# Nanobody variants against Enterococcus RelE

A phenylalanine on one helix marked this site on RelE, an addiction module toxin from Enterococcus, with hydrophobic side chains and acidic residues nearby. All structures and binding outcomes described here were computed, and none came from an assay.

Target sequence: MGNSLYSLSIAAQVERDLKEITFYLTELGMYQTNVDQLVNNIFDGLDQLQTHPLSGSPLANKTIIPTEIRYLIIDEYLIFYEVVERAVNVYRILSSKQDFINILKLN

Starting nanobody: QLQLVESGGGLVQAGGSMRLSCAASGSIAGSYIGWHRQAPGKQRELVAAIDDDETKYDDSVKGRFTISRDNTKNTVYLQMNSLKVEDTAVYYCARGFFFANIAGYWGQGTQVTVSS

Modelled complex:
């Protein structure tokens, strides 16, 4: 009888992250169909977190500062999130090639 | 992977009404679904969006269009009243975050033609 889906709370910065990612890839000449597929893959990842919130990896193993942030890998991108009670709080979507530890202020 | 299929378009006279359906292949609970439209030679534009209980509309359709959801049928509807010739477009549904302005799982579209 319980609700098996976690709620999904997406920070406003994630909107800016997605806009930057899609704009950057389009400027690099990626075909629109490939950009669309990346967006679909990210949405699939967000859906996965609502049913399997612990499927991402803990970020704590990559930092000297304690953190409850986890990340899910989608293509070359990382969805950074935290599980709090029955909610998945999504904070950022960043390239795996960025200095995400510094961006997240976990150094 | 989620699939969205639009239906219900056709020819209608100005002032008339039409209801579009967006049928999802799976659960859309917790998802934002939006209706977009694209007139010939123009860019695709968001018309209306709905999540669980919140709806949002473009100013050009406020008071005339109503978006709604039937979770038992995994279907989102767009009720279009007081149709104008400028509403003529291919209408698409897509999953996205209205505030994120990014959408995916685009359907094939359904043509709406409003004649004067």
């Amino acid at each position: 009888m319980g609700n098996s889906l976690y709620s999904l709370s997406i920070a406003a910065q994630v909107e800016r992250d997605l806009k930057e990612i899609t704009f950057y890839l389009t400027e690099l000449g990626m075909y629109q169909t490939n950009v669309d597929q990346l967006v679909n893959n990210i949405f699939d990842g967000l859906d996965q977190l609502q049913t399997h919130p612990l499927s991402g990896s803990p970020l704590a193993n990559k930092t000297i500062i304690p953190t409850e942030i986890r990340y899910l890998i989608i293509d070359e991108y990382l969805i950074f999130y935290e599980v709090v009670e029955r909610a998945v709080n999504v904070y950022r979507i960043l390239s795996s090639k960025q200095d995400f530890i510094n961006i997240l202020k976990l150094n | 992977q989620l699939q969205l299929v639009e239906s219900g378009g056709g020819l209608v006279q100005a002032g008339g009404s039409m209801r579009l359906s967006c049928a999802a292949s799976g659960s859309i609970a917790g998802s934002y679904i939006g209706w977009h439209r694209q007139a010939p030679g123009k860019q695709r534009e968001l018309v209306a969006a709905i999540d669980d209980d919140e709806t949002k509309y473009d100013d050009s359709v406020k008071g005339r269009f109503t978006i709604s959801r039937d979770n038992t049928k995994n279907t989102v509807y767009l009720q279009m009243n007081s149709l104008k010739v400028e509403d003529t477009a291919v209408y698409y549904c897509a999953r996205g975050f209205f505030f994120a302005n990014i959408a995916g799982y685009w359907g094939q579209g359904t043509q709406v033609t409003v004649s004067s």

Numbering is sequential along each chain and follows no antibody scheme. The phenylalanine was target F43, and three residues of the binder's CDR3 loop lay against it: R95, F97 and Y105. Binder A100 and I102 met the neighbouring helical surface. Every edit below was made to the binder, within CDR3 unless noted, and the starting nanobody was the first lead.

Design 1. G96F, A100S and A103P replaced three small residues. G96 had grazed target F43, A100 had rested on target E15, and A103 had brushed target V39 and F43. Under these edits, the predicted interface became far weaker, and no reliable binding pose emerged. Added bulk or a constrained backbone may have distorted the loop, but the edits were not separated.

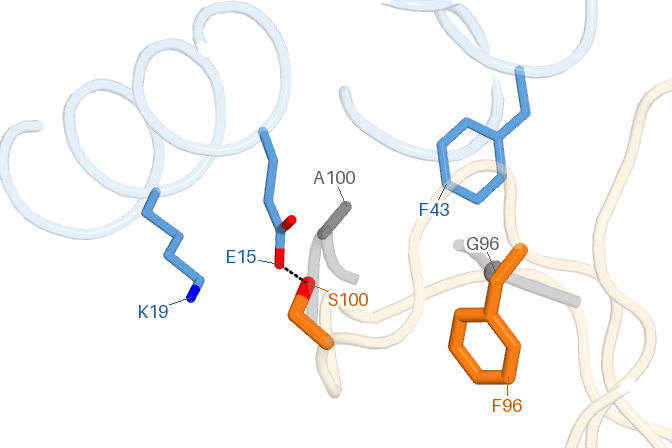
Binder A100S and G96F near target E15, K19 and F43, with old side chains in gray, new ones in orange and target residues in blue. The close-ups each come from a single predicted structure, whose polar contacts are dashed; the text counts only contacts that most of the models share.

Design 2. R95L, F99D and Y105E came together. R95 had formed a salt bridge with target D47, F99 had skimmed target I10 and E15, and Y105 had hydrogen-bonded to target N40 and D44. Owing to these edits, the modelled complex weakened greatly, leaving the binder's placement uncertain. Trading a positive charge for two negative ones probably suited this acidic surface poorly.

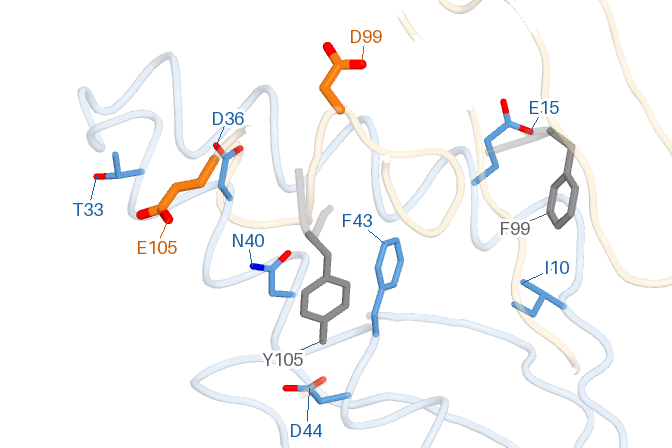
Y105E and F99D, overlaid on the earlier pose, with target I10, E15, N40, F43 and D44.

Design 3. G104P changed a glycine that had only lightly touched target V39, N40 and F43. For this variant, predicted affinity declined steeply, and the model gave no dependable pose. Proline may have ruled out a backbone shape needed to position binder Y105.

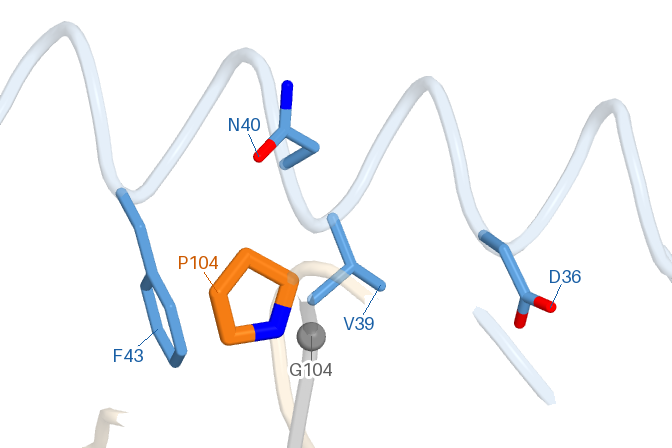
G104P beside target D36, V39, N40 and F43.

Design 4. R95K, G104K and Y105L altered the arginine paired with target D47, the same glycine, and the tyrosine lying across target N40 and F43. In this variant, the computed interaction was strongly disfavoured, with no trustworthy contacts to inspect. Leucine lacked tyrosine's ring and hydroxyl, a plausible cost, although either lysine could have contributed.

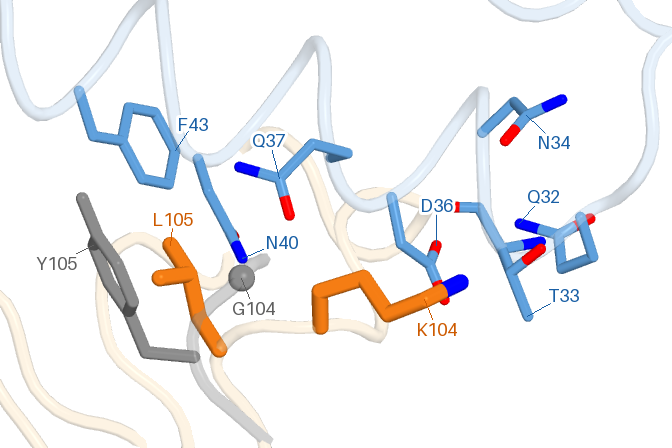
Y105L and G104K, superimposed on the earlier pose, near target D36, Q37, N40 and F43.

Design 5. R95N and Y105A shortened the partners of target D47 and D44, while N101W enlarged a residue at the fringe of target E15 and K19. Under these edits, the predicted interface became much weaker. The binder found no convincing position, perhaps because two polar anchors were removed at once.

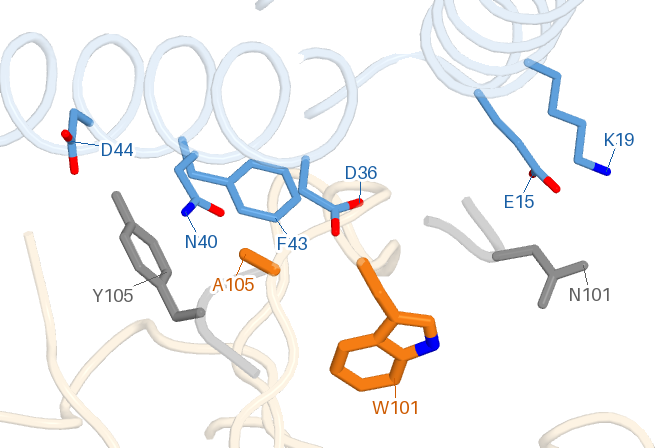
N101W and Y105A, placed on the earlier pose, with target E15, K19, N40, F43 and D44.

Design 6. R95V alone replaced the arginine that had leaned on target F43 and paired with D47. Owing to this edit, the modelled complex weakened sharply and had no well-defined pose. Valine was short and uncharged, which suggested that this position needed reach and a positive charge.

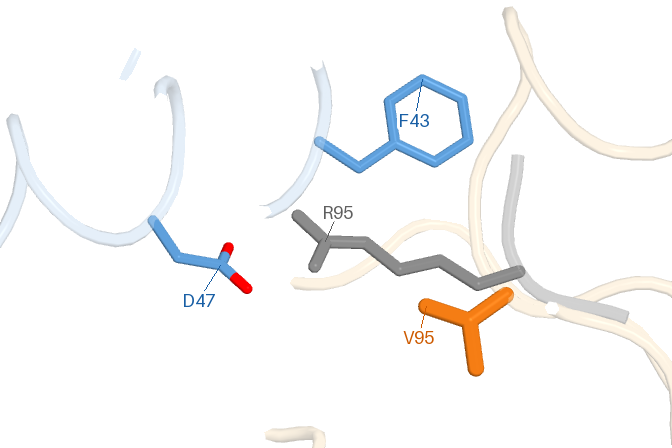
R95V, overlaid on the earlier pose, facing target F43 and D47.

Design 7. F99P replaced a ring that had made only glancing contact with target I10 and E15. For this variant, predicted affinity improved greatly, and it became the current lead. P99 had no consistent contact with the target, but binder Q1 gained hydrogen bonds to target Q37 and N40 and packed against N40. Proline may have helped indirectly, by holding the loop in a shape suited to the site. All later designs carried F99P.

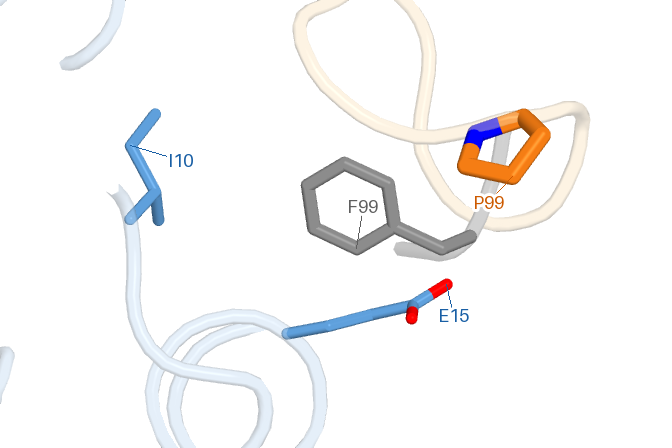
F99P near target I10 and E15.

Design 8. F98G removed a ring that, in the current lead, had nestled among target I10, V14, E15, L18 and F43. In this variant, the computed interaction was heavily disfavoured. G98 merely grazed target L8. Binder Q1 lost its bond to target Q37, and binder N101 lost its contacts with target E15 and K19. Glycine probably left a hydrophobic patch uncovered and loosened the loop.

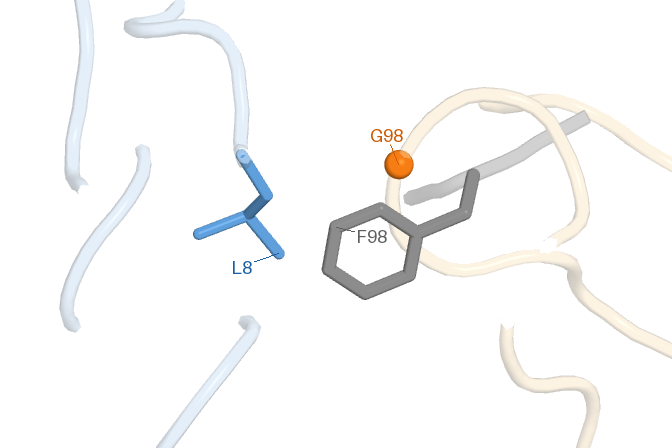
F98G near target L8, with the old binder overlaid on the new pose.

Design 9. R95P replaced the arginine, which still paired with target D47 in the current lead. Under this edit, the predicted interface became far weaker, with no credible pose. Like valine, proline could not form the salt bridge, and it may also have strained the base of the loop.

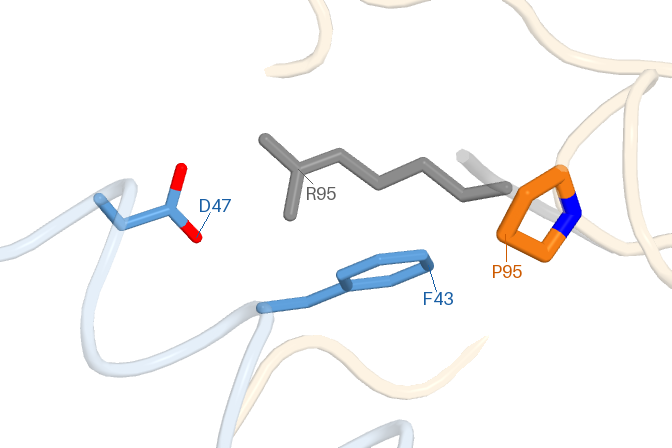
R95P, superimposed on the earlier pose, with target F43 and D47.

Design 10. R95G, F98L and I102W changed the partner of target D47, the ring over target I10 and L18, and an isoleucine seated on target L18, K19 and V39. Owing to these edits, the modelled complex weakened severely and its geometry was unresolved. Given designs 6 and 9, losing the arginine could have been enough, so little could be inferred about the other edits.

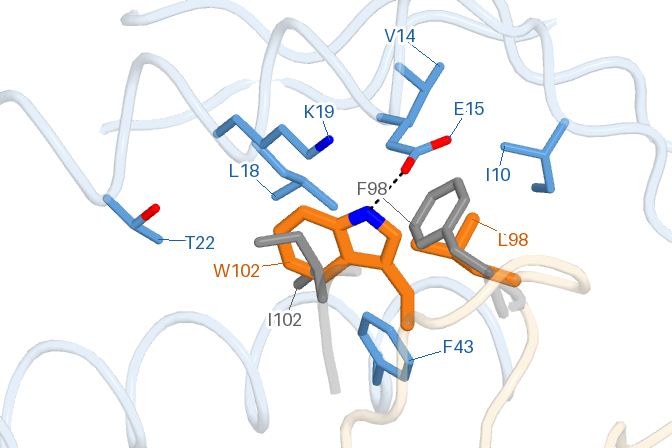
F98L and I102W among target I10, E15, L18, K19 and F43.

Design 11. Y105W enlarged the tyrosine that had covered target N40 and F43 and hydrogen-bonded to N40 and D44. For this variant, predicted affinity fell a long way, and the binder could not be placed reliably. An aromatic ring was apparently insufficient here, and tyrosine's size, its hydroxyl or both probably mattered.

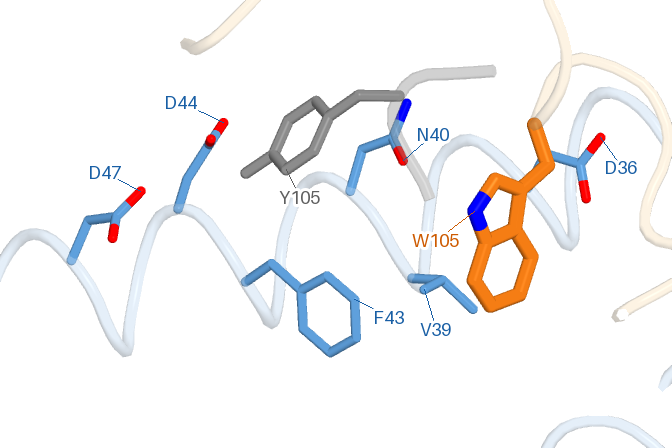
Y105W, placed on the earlier pose, near target N40, F43 and D44.

Design 12. F97M, F98H and A103L were combined. F97 had lain against target L8, I10, F43 and L46, F98 had covered the adjoining patch, and A103 had brushed target V39 and F43. In this variant, the computed interaction was strongly disfavoured, and no clear pose remained. Poorer hydrophobic packing or crowding by leucine could each have been responsible.

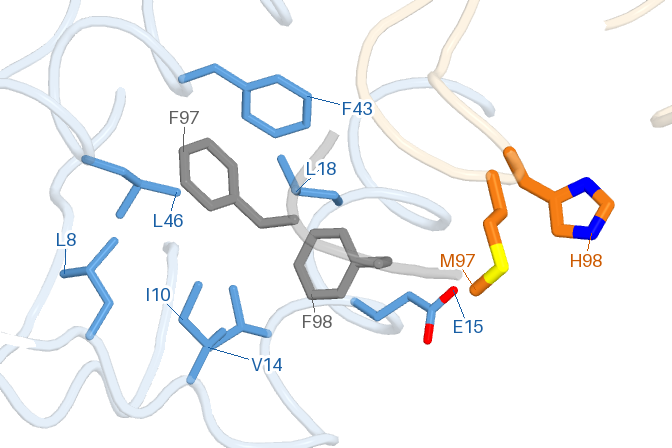
F98H and F97M, overlaid on the earlier pose, with target L8, I10, L18, F43 and L46.

Design 13. R95K, F98R and I102Y changed the partners of target D47, of the patch around target I10, and of target L18, K19 and V39, respectively. Under these edits, the predicted interface became weaker. K95 kept the salt bridge, while Y102 kept the isoleucine's contacts and added a hydrogen bond to target T22. R98 made no lasting contact, and binder N101 left target K19. Placing a charge at position 98 was the likeliest cost, though it was not tested alone.

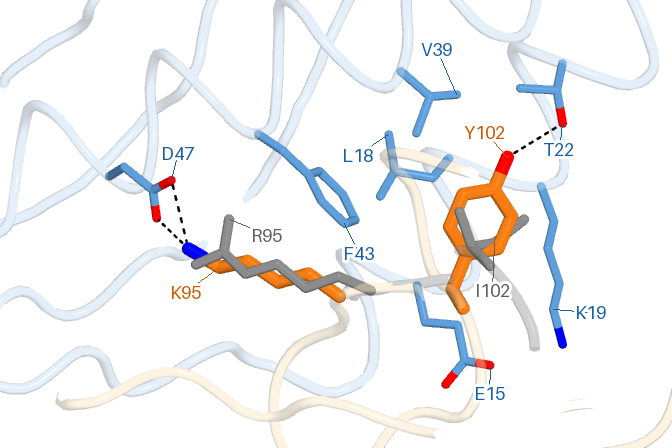
I102Y and R95K with target L18, K19, T22, V39 and D47.

Design 14. F97Y and F98W enlarged the two rings on target I10 and F43, and G104R replaced the glycine skirting target V39, N40 and F43. Owing to these edits, the modelled complex weakened greatly, and the pose shifted. Y97 hydrogen-bonded to target D47, R104 formed salt bridges with target D44 and D47, and binder W98 and A100 made backbone hydrogen bonds to target I10. However, W98 lost the old ring's packing, and binder Q1 lost target Q37 and N40. The new polar contacts apparently did not compensate for the original fit.

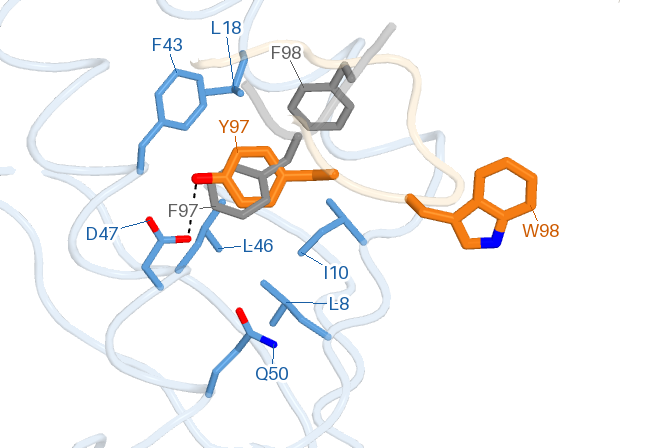
F97Y and F98W among target L8, I10, F43, L46 and D47.

Design 15. F98M, A100S and I102F were made together. F98 had spanned target I10, V14, E15, L18 and F43, A100 had no regular contact in the current lead, and I102 had rested on target L18, K19 and V39. For this variant, predicted affinity improved, and all three edits passed into the current lead. M98 kept target I10 and E15, S100 hydrogen-bonded to E15, and F102 additionally reached target T22 and F43. Binder F97 gained contact with target D47, while binder N101 lost target E15 and K19. Methionine may have preserved enough packing while serine supplied a partner for the acid, but no single edit could be credited.

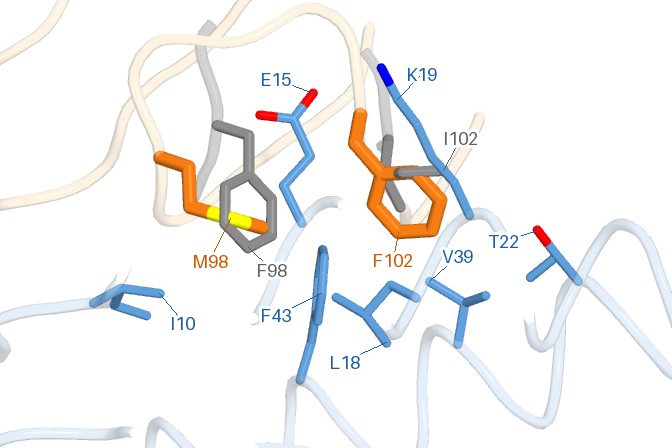
I102F and F98M with target I10, E15, L18, T22 and F43.

Design 16. D51K in CDR2 and N101S changed residues without persistent target contacts, while F102I reverted the ring lying on target L18, K19, T22, V39 and F43. In this variant, the computed interaction was favoured, and it became the current lead. K51 had no steady partner, S101 grazed target K19, and I102 kept only target L18 and K19. In the binder's framework, R44 gained contact with target Q32 and a salt bridge with target D36, and W106 settled against D36. Binder Q1 lost contacts with target Q37, N40 and D44. The framework contacts or the more positive charge may have helped, but the edited residues' own contacts did not explain the gain.

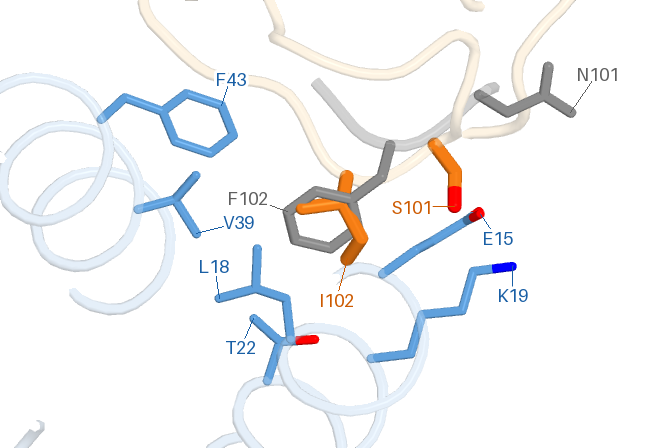
F102I and N101S near target L18, K19, T22, V39 and F43.

Design 16 ranked best overall, with predicted binding far better than the start. It carried D51K, F98M, F99P, A100S and N101S.

Final sequence: QLQLVESGGGLVQAGGSMRLSCAASGSIAGSYIGWHRQAPGKQRELVAAIKDDETKYDDSVKGRFTISRDNTKNTVYLQMNSLKVEDTAVYYCARGFMPSSIAGYWGQGTQVTVSS

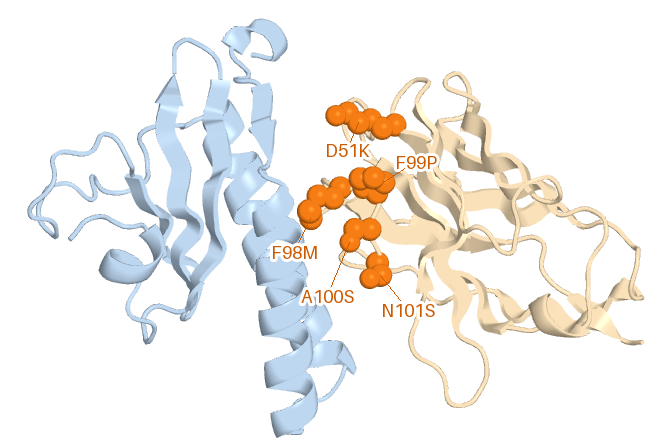
The whole final complex, with the target in pale blue, the binder in pale orange and side chains that differ from the start as orange spheres.

The predictions favoured a binder that covered the hydrophobic surface around target F43 and paired with the acids beside it. On the binder, this meant a long positive side chain at 95 for target D47, tyrosine at 105 for target N40, F43 and D44, and hydrophobic residues at 97, 98 and 102. Every lead kept F97, while position 98 accepted phenylalanine or methionine and 102 accepted isoleucine or phenylalanine. Proline at 99 gave the only gain traced to a single edit. Binder S100 against target E15, and binder R44 and W106 against target D36, accompanied further gains.

The predictions disfavoured neutral residues at 95, replacing Y105 even with tryptophan, glycine at 98 and proline at 104. Polar residues at 98 and large side chains at 104 also fared poorly, though these were seen only alongside other edits.